Student: The target is an RNA polymerase sigma-70 domain-containing protein from Bacillaceae.

Target sequence: MQSLNYEDQALWARWKEWKDPAAGDDLMRRYMPLVTYHVGRISIGLPKSVHKEDLISLGMLGLYDALEKFDPGRDLKFDTYASFRIRGAIIDGLRKEDWLPRTSREKKKK

Starting antibody Fv: VH: EVQLVQSGAEVKKPGESLRISCKGSGYTFTKYVISWVRQMPGKGLEWMGRISPKNSNTNYSPSFQGHVTLSADKSISTAYLQWSSLKASDTAIYYCARELDPYDDVLGSWGQGTLVTVSS VL: DIQMTQSPSSLSASVGDRVTITCRASQSVFRKLNWYQQKPGKAPKLLIYAADNLQSGVPSRFSGRLSGTDFTLTISSLQPEDFATYYCQQILSLPDTFGQGTKVEIK

This is the structural model for those sequences.
């Protein structure tokens, strides 16, 4: 990321090179607002029966996956990459829940 | 071409109700969130809230929560901003704006604005 | 709420000048920052989205950059039609918030 400060660069080095679990936790915490952003944007278009906590959990899985797979040496902005992974994880989780969960079956009964 | 056409200027007294409109055209109305932005005379822009026309879900700025109501009628591709009891401090220009892309909360298209004047 | 502090509040410049407007977020907003131009009596117009992406139809003399929580809008060679008020907007966290505006006036 061209806009990353030195603190972020050090966290990424600890995470990717040293596999430091504390650096991973710090990165998750630093980028958690991005999860909240995507949850908020997606949730406005969903039925109120879909709980934001479930969407946040799905988004956090997507963010963690992005942290594991992102190559900081590439010319790709992490917040852009993470956004795709977060959104994808949320949408995939919604698709599985809507297809199989009680909510989908309850809508059909009407 | 995306267009947002707002209702005309309003002159009201404190305590009166008002509903102003924002009609969208040139796109699928239910796919995009509409935001409302206030600009008081000589002041900057203030985000008031947003509405999804698909299901009428809303988010309000805390500054406007309980004072205004956002709604939409998707059958006529129109979003509304409504007051049940206007205050003199509601005197402002009100803009509606559509997001640029469905997953991007960027205000890419703007209505022309509706001047609301509230005075004794 | 995330506060957006613009500087300067106003500036005077001549045609051809390089103009830089700064917007500082009270906390990280990543790239979730937009720039708008508003001329007197007109609706705002989107110039830049996601910190540095130029909106279609906007002249290339406009550019955006970011460093941490500091965002800049630069007009490389000011034109007569660029005298306006400019606003930044963060969209990371609700409520969305705008900077207070920077008025660019003719010198």
């Amino acid at each position: 990321m061209q806009s990353l400060n030195y603190e972020d660069q050090a966290l990424w080095a600890r995470w990717k090179e040293w596999k430091d679990p504390a650096a991973g936790d710090d990165l998750m915490r630093r980028y958690m607002p991005l999860v909240t952003y995507h949850v908020g944007r997606i949730s406005i278009g969903l039925p109120k029966s879909v709980h934001k906590e479930d969407l946040i959990s799905l988004g956090m899985l997507g963010l963690y996956d992005a942290l594991e797979k992102f190559d900081p040496g590439r010319d790709l902005k992490f917040d852009t990459y993470a956004s795709f992974r977060i959104r994808g994880a949320i949408i995939d989780g919604l698709r599985k829940e809507d297809w199989l969960p009680r909510t989908s079956r309850e809508k059909k009964k009407k | 071409e995306v267009q947002l056409v707002q209702s005309g200027a309003e002159v009201k007294k404190p305590g009166e109700s008002l509903r102003i409109s924002c009609k969208g055209s040139g796109y699928t109305f239910t796919k995009y969130v509409i935001s409302w932005v206030r600009q008081m005379p000589g002041k900057g822009l203030e985000w008031m809230g947003r509405i999804s026309p698909k299901n009428s879900n809303t988010n309000y700025s805390p500054s406007f929560q309980g004072h205004v109501t956002l709604s939409a009628d998707k059958s006529i591709s129109t979003a509304y901003l409504q007051w049940s009891s206007l205050k003199a401090s509601d005197t402002a220009i009100y803009y509606c704006a559509r997001e640029l892309d469905p997953y991007d909360d960027v205000l890419g298209s703007w209505g022309q604005g509706t001047l609301v004047t509230v005075s004794s | 709420d995330i506060q957006m502090t613009q500087s300067p509040s106003s500036l005077s410049a001549s045609v051809g000048d390089r103009v830089t407007i700064t917007c500082r977020a009270s906390q990280s907003v990543f790239r979730k920052l937009n720039w708008y131009q508003q001329k007197p009596g007109k609706a705002p117009k989107l110039l830049i989205y996601a910190a540095d992406n130029l909106q279609s139809g906007v002249p290339s003399r406009f550019s955006g950059r970011l460093s941490g929580t500091d965002f800049t809008l630069t007009i490389s060679s000011l034109q007569p039609e660029d005298f306006a008020t400019y606003y930044c907007q963060q969209i990371l966290s609700l409520p969305d918030t705008f900077g207070q505006g920077t008025k660019v006036e003719i010198k």

Tutor: All structures and binding effects here are predicted by computer, not measured in a laboratory.

Student: Numbering sequentially along the heavy (HC) and light (LC) chains, what does HC V33T/K54R/P102I/D104E do?

Tutor: HC Val33, Lys54 and Asp104 graze the target's Ile44, Gly45 and Tyr37, respectively, while Pro102 has no stable contact. The design is predicted to bind far worse, with no reliable pose. Such faint contacts don't explain why, and the starting design remains the template.

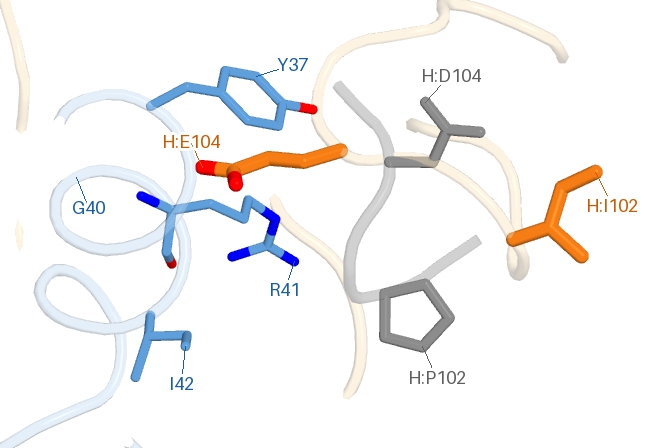
HC P102I/D104E overlaid on the template's pose near target Tyr37 and Arg41, with old side chains gray, new ones orange and target residues blue. Throughout, dashed lines are the polar contacts of just the one model drawn; only those that persist from model to model count as bonds in the text.

Student: What about HC N55A/P102E with LC K32Y/N53K?

Tutor: HC Asn55 hydrogen-bonds to the target's backbone at Ile44 and Gly45, and LC Lys32 rests on target Tyr37. HC Pro102 and LC Asn53 make no lasting contact. Predicted affinity rises, and all four changes enter the template.

HC Ala55 now lies against target Gly45, and the backbone of HC Glu102 hydrogen-bonds to target Arg41. LC Tyr32 covers target Leu34 as well as Tyr37, while LC Lys53 stays unengaged. An aromatic ring plausibly suits that hydrophobic helix face better than lysine, though no single change can be credited. The gain comes despite HC Arg50 losing its hydrogen bond to target Gly40 and LC Phe30 leaving target Pro33.

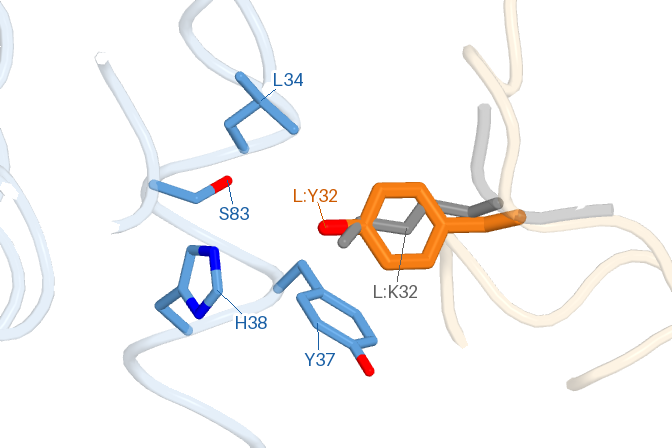
LC K32Y beside target Leu34, Tyr37, His38 and Ser83.

Student: How does HC S52T/A55G/N57D/N59H fare?

Tutor: These belong to CDR-H2. Ser52 and Asn57 press against target Ile44, Asn59 brushes it, and Ala55 meets target Gly45. Asn57 also hydrogen-bonds to the target's backbone at Ser43, Ile44 and Leu46. The result is a large predicted loss, without a dependable pose. Aspartate lacks asparagine's side-chain hydrogen-bond donor, which might contribute, but the changes are confounded.

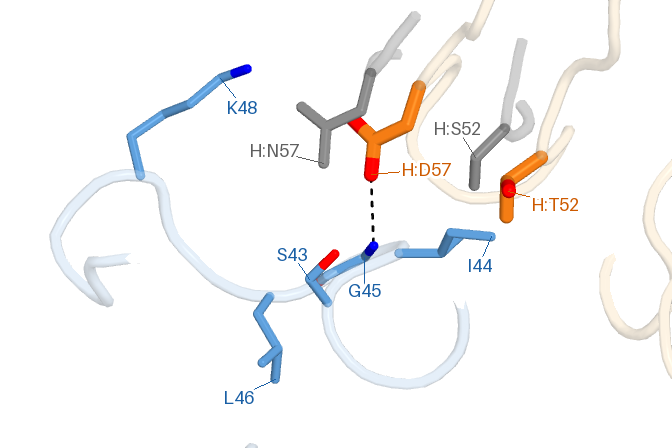
HC N57D/S52T beside the target stretch from Ser43 to Leu46.

Student: And LC F30Y alone?

Tutor: LC Phe30, in CDR-L1, nestles against the target's Tyr31, Leu34 and Asp79. Tyrosine is predicted to impair binding severely, and the complex becomes uncertain. Perhaps the added hydroxyl finds no room, or is buried without a partner.

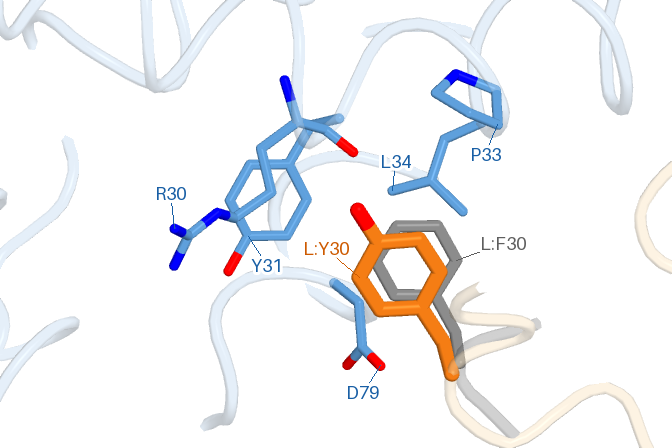
LC F30Y overlaid on the template's pose near target Tyr31, Leu34 and Asp79.

Student: What happens with HC A55G/E99Q/E102P and LC K53N?

Tutor: HC Ala55 touches target Gly45, and HC Glu102 has its backbone bond to target Arg41. HC Glu99 and LC Lys53 have no consistent partner. This design is inferior by the score. None of the new residues holds a contact, so both interactions disappear. Removing two negative charges may also make CDR-H3 less attractive to that arginine.

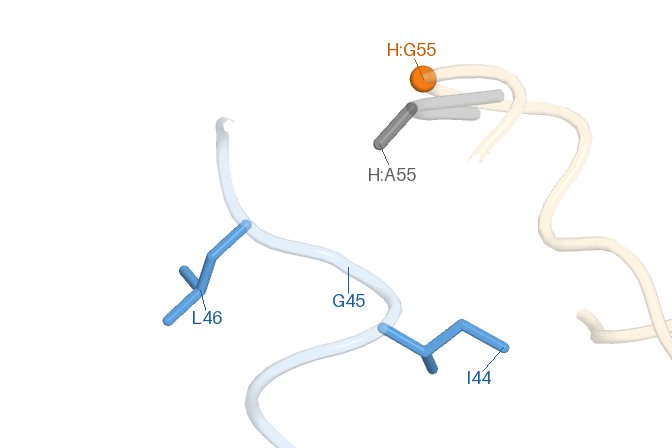
HC A55G beside target Ile44, Gly45 and Leu46.

Student: What if the only change is HC N57G?

Tutor: That removes the side chain that lies on target Ile44, at the position bonding to the surrounding backbone. Predicted affinity is about level, and the template keeps asparagine. Gly57 merely skims Ile44, so those hydrogen bonds seem dispensable, or glycine's flexibility compensates for them.

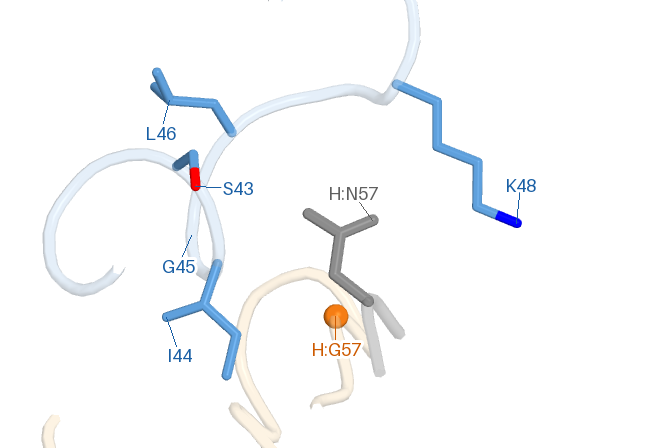
HC N57G beside target Ser43, Ile44 and Leu46.

Student: How about HC Y103D/D104W with LC F30Y/L92W?

Tutor: HC Tyr103 and Asp104 lightly touch target Tyr37 and Arg41. LC Phe30 sits on target Tyr31, Leu34 and Asp79, and LC Leu92 on target Pro33 and Tyr37. Predicted affinity falls steeply, and no trustworthy pose emerges. F30Y does that alone, so we learn little about the other changes.

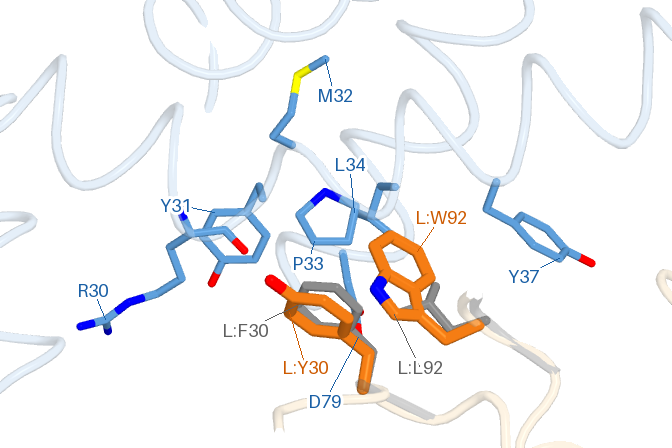
LC F30Y/L92W overlaid on the template's pose near target Tyr31, Pro33, Leu34 and Tyr37.

Student: What does HC S52T do by itself?

Tutor: HC Ser52 fits against target Ile44. With threonine, the design is predicted to bind much worse and has no settled pose. The extra methyl group probably crowds a tight spot. This change could also account for the earlier loss with four CDR-H2 changes.

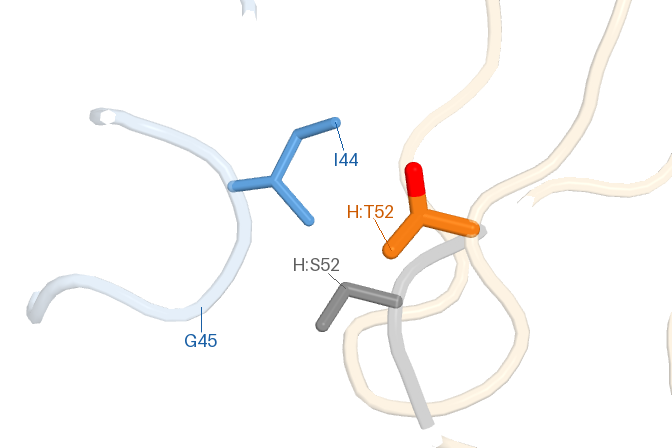
HC S52T beside target Ile44 and Gly45.

Student: And HC S52N?

Tutor: It replaces the same serine against target Ile44 with an amide. This is a large predicted loss too, with the pose again unresolved. Asparagine and threonine are both polar but bigger than serine, which suggests that space is the limit.

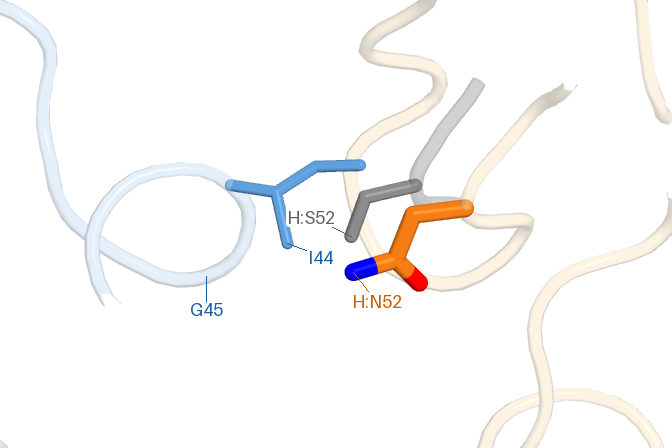
HC S52N beside target Ile44 and Gly45.

Student: What comes of HC N57V with LC F30L/R31M/Y32P?

Tutor: HC Asn57 bonds to the target's backbone around Ile44. LC Phe30 and Tyr32 cover the patch around target Leu34, while LC Arg31 sits near the similarly charged target Lys77. The design is far inferior by the score, and its placement is unreliable. Any relief of charge repulsion is probably outweighed by losing both rings, and proline may distort CDR-L1.

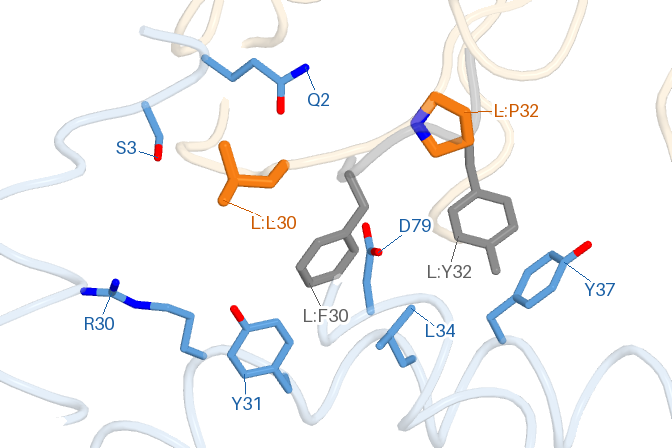
LC F30L/Y32P overlaid on the template's pose near target Tyr31, Leu34 and Tyr37.

Student: What about just LC Y32F?

Tutor: LC Tyr32 leans on target Leu34 and Tyr37, and phenylalanine keeps the ring without its hydroxyl. Predicted affinity falls sharply, with no convincing pose. Packing alone doesn't explain that. The hydroxyl may serve polar target neighbors such as His38 or Ser83.

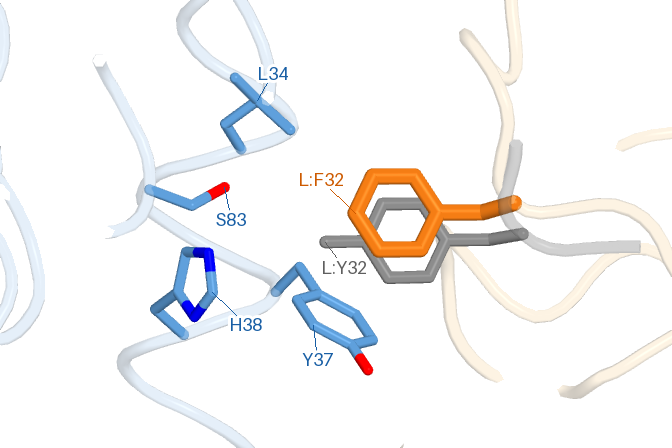
LC Y32F beside target Leu34, Tyr37, His38 and Ser83.

Student: How does HC V33A/R50K/N57I with LC F30L turn out?

Tutor: HC Val33, Arg50 and Asn57 all surround target Ile44, and LC Phe30 meets target Tyr31, Leu34 and Asp79. These changes are predicted to impair binding greatly, leaving the pose in doubt. Disturbing both hydrophobic patches at once may be too much, but no individual cause is isolated.

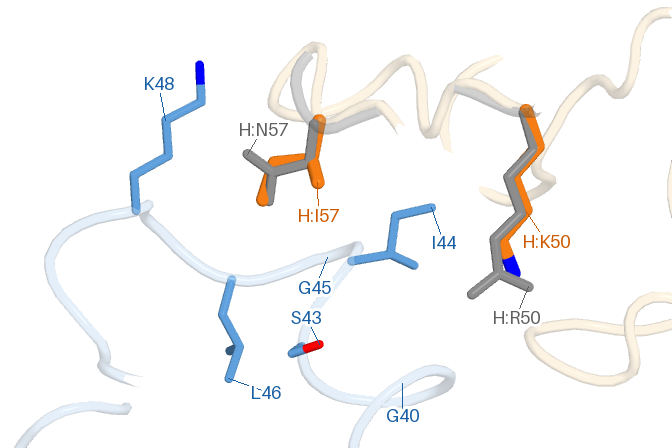
HC N57I/R50K overlaid on the template's pose near target Gly40, Ser43 and Ile44.

Student: And HC S52N/Y103V/D104L with LC Y32S?

Tutor: HC Ser52 abuts target Ile44, HC Tyr103 and Asp104 graze target Tyr37 and Arg41, and LC Tyr32 rests on target Leu34 and Tyr37. The design is predicted to bind far worse and cannot be placed with confidence. S52N could suffice for that, and serine at LC 32 probably cannot fill the ring's space.

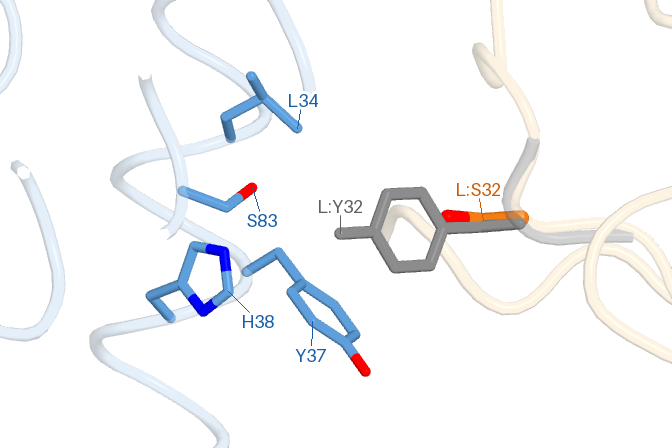
LC Y32S overlaid on the template's pose near target Leu34, Tyr37 and His38.

Student: What does HC Y103E do?

Tutor: HC Tyr103, in CDR-H3, only brushes target Tyr37 and Arg41. Glutamate is predicted to improve binding and joins the template. Glu103 makes no persistent contact itself, but HC Asp105 gains a hydrogen bond to target Tyr37, and LC Tyr32 gains one to target His38. The benefit seems indirect: shedding a bulky ring may let neighbors settle, while the added negative charge may suit target Arg41.

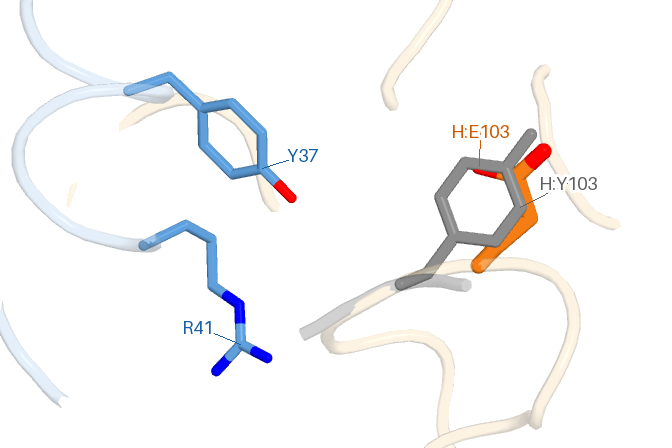
HC Y103E beside target Tyr37 and Arg41.

Student: What about HC D104K?

Tutor: In the current template, HC Asp104 lies against target Arg41 and forms a salt bridge with it. Reversing the charge leaves predicted binding essentially unchanged, so aspartate stays. Lys104 still rests against Arg41 despite their like charges, and its backbone hydrogen-bonds to target Tyr37, while HC Asp105 loses its bond there. Nearby acidic residues may cushion the reversal.

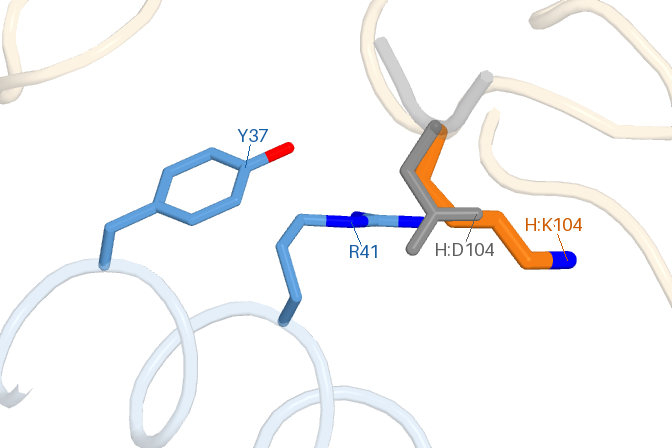
HC D104K beside target Tyr37 and Arg41.

Student: Which design is best overall?

Tutor: The one with HC N55A/P102E/Y103E and LC K32Y/N53K. It is predicted to bind far better than the start, though its modelled interface is only moderately confident.

Final sequence: VH: EVQLVQSGAEVKKPGESLRISCKGSGYTFTKYVISWVRQMPGKGLEWMGRISPKASNTNYSPSFQGHVTLSADKSISTAYLQWSSLKASDTAIYYCARELDEEDDVLGSWGQGTLVTVSS VL: DIQMTQSPSSLSASVGDRVTITCRASQSVFRYLNWYQQKPGKAPKLLIYAADKLQSGVPSRFSGRLSGTDFTLTISSLQPEDFATYYCQQILSLPDTFGQGTKVEIK

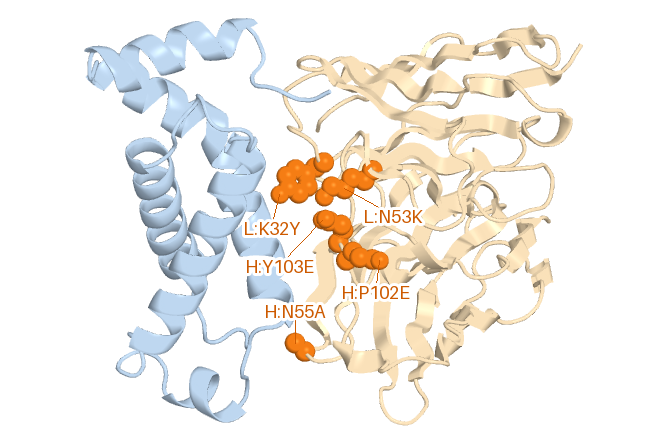
The whole final complex, with the target pale blue, the binder pale orange and side chains that differ from the start as orange spheres.

Student: So what does this target want from a binder?

Tutor: The predictions favor aromatic residues against its helical face: phenylalanine at LC 30 on target Tyr31, Leu34 and Asp79, and tyrosine at LC 32 on target Leu34 and Tyr37. That tyrosine also hydrogen-bonds to target His38 and Ser83 in the final model, with LC Leu92 adding to the packing on Tyr37.

Around target Ile44, they favor a small serine at HC 52. HC Arg50 and Asn57 flank it and HC Ala55 covers target Gly45, although position 57 tolerates glycine.

Facing target Arg41, they favor an acidic CDR-H3. HC Glu99, Asp104 and Asp105 form the salt bridges, though the one from Asp104 appears expendable, and glutamate is preferred to tyrosine at HC 103.

The changes to avoid can look conservative: enlarging HC Ser52, adding a hydroxyl to LC Phe30 or removing it from LC Tyr32 each brings a large predicted loss.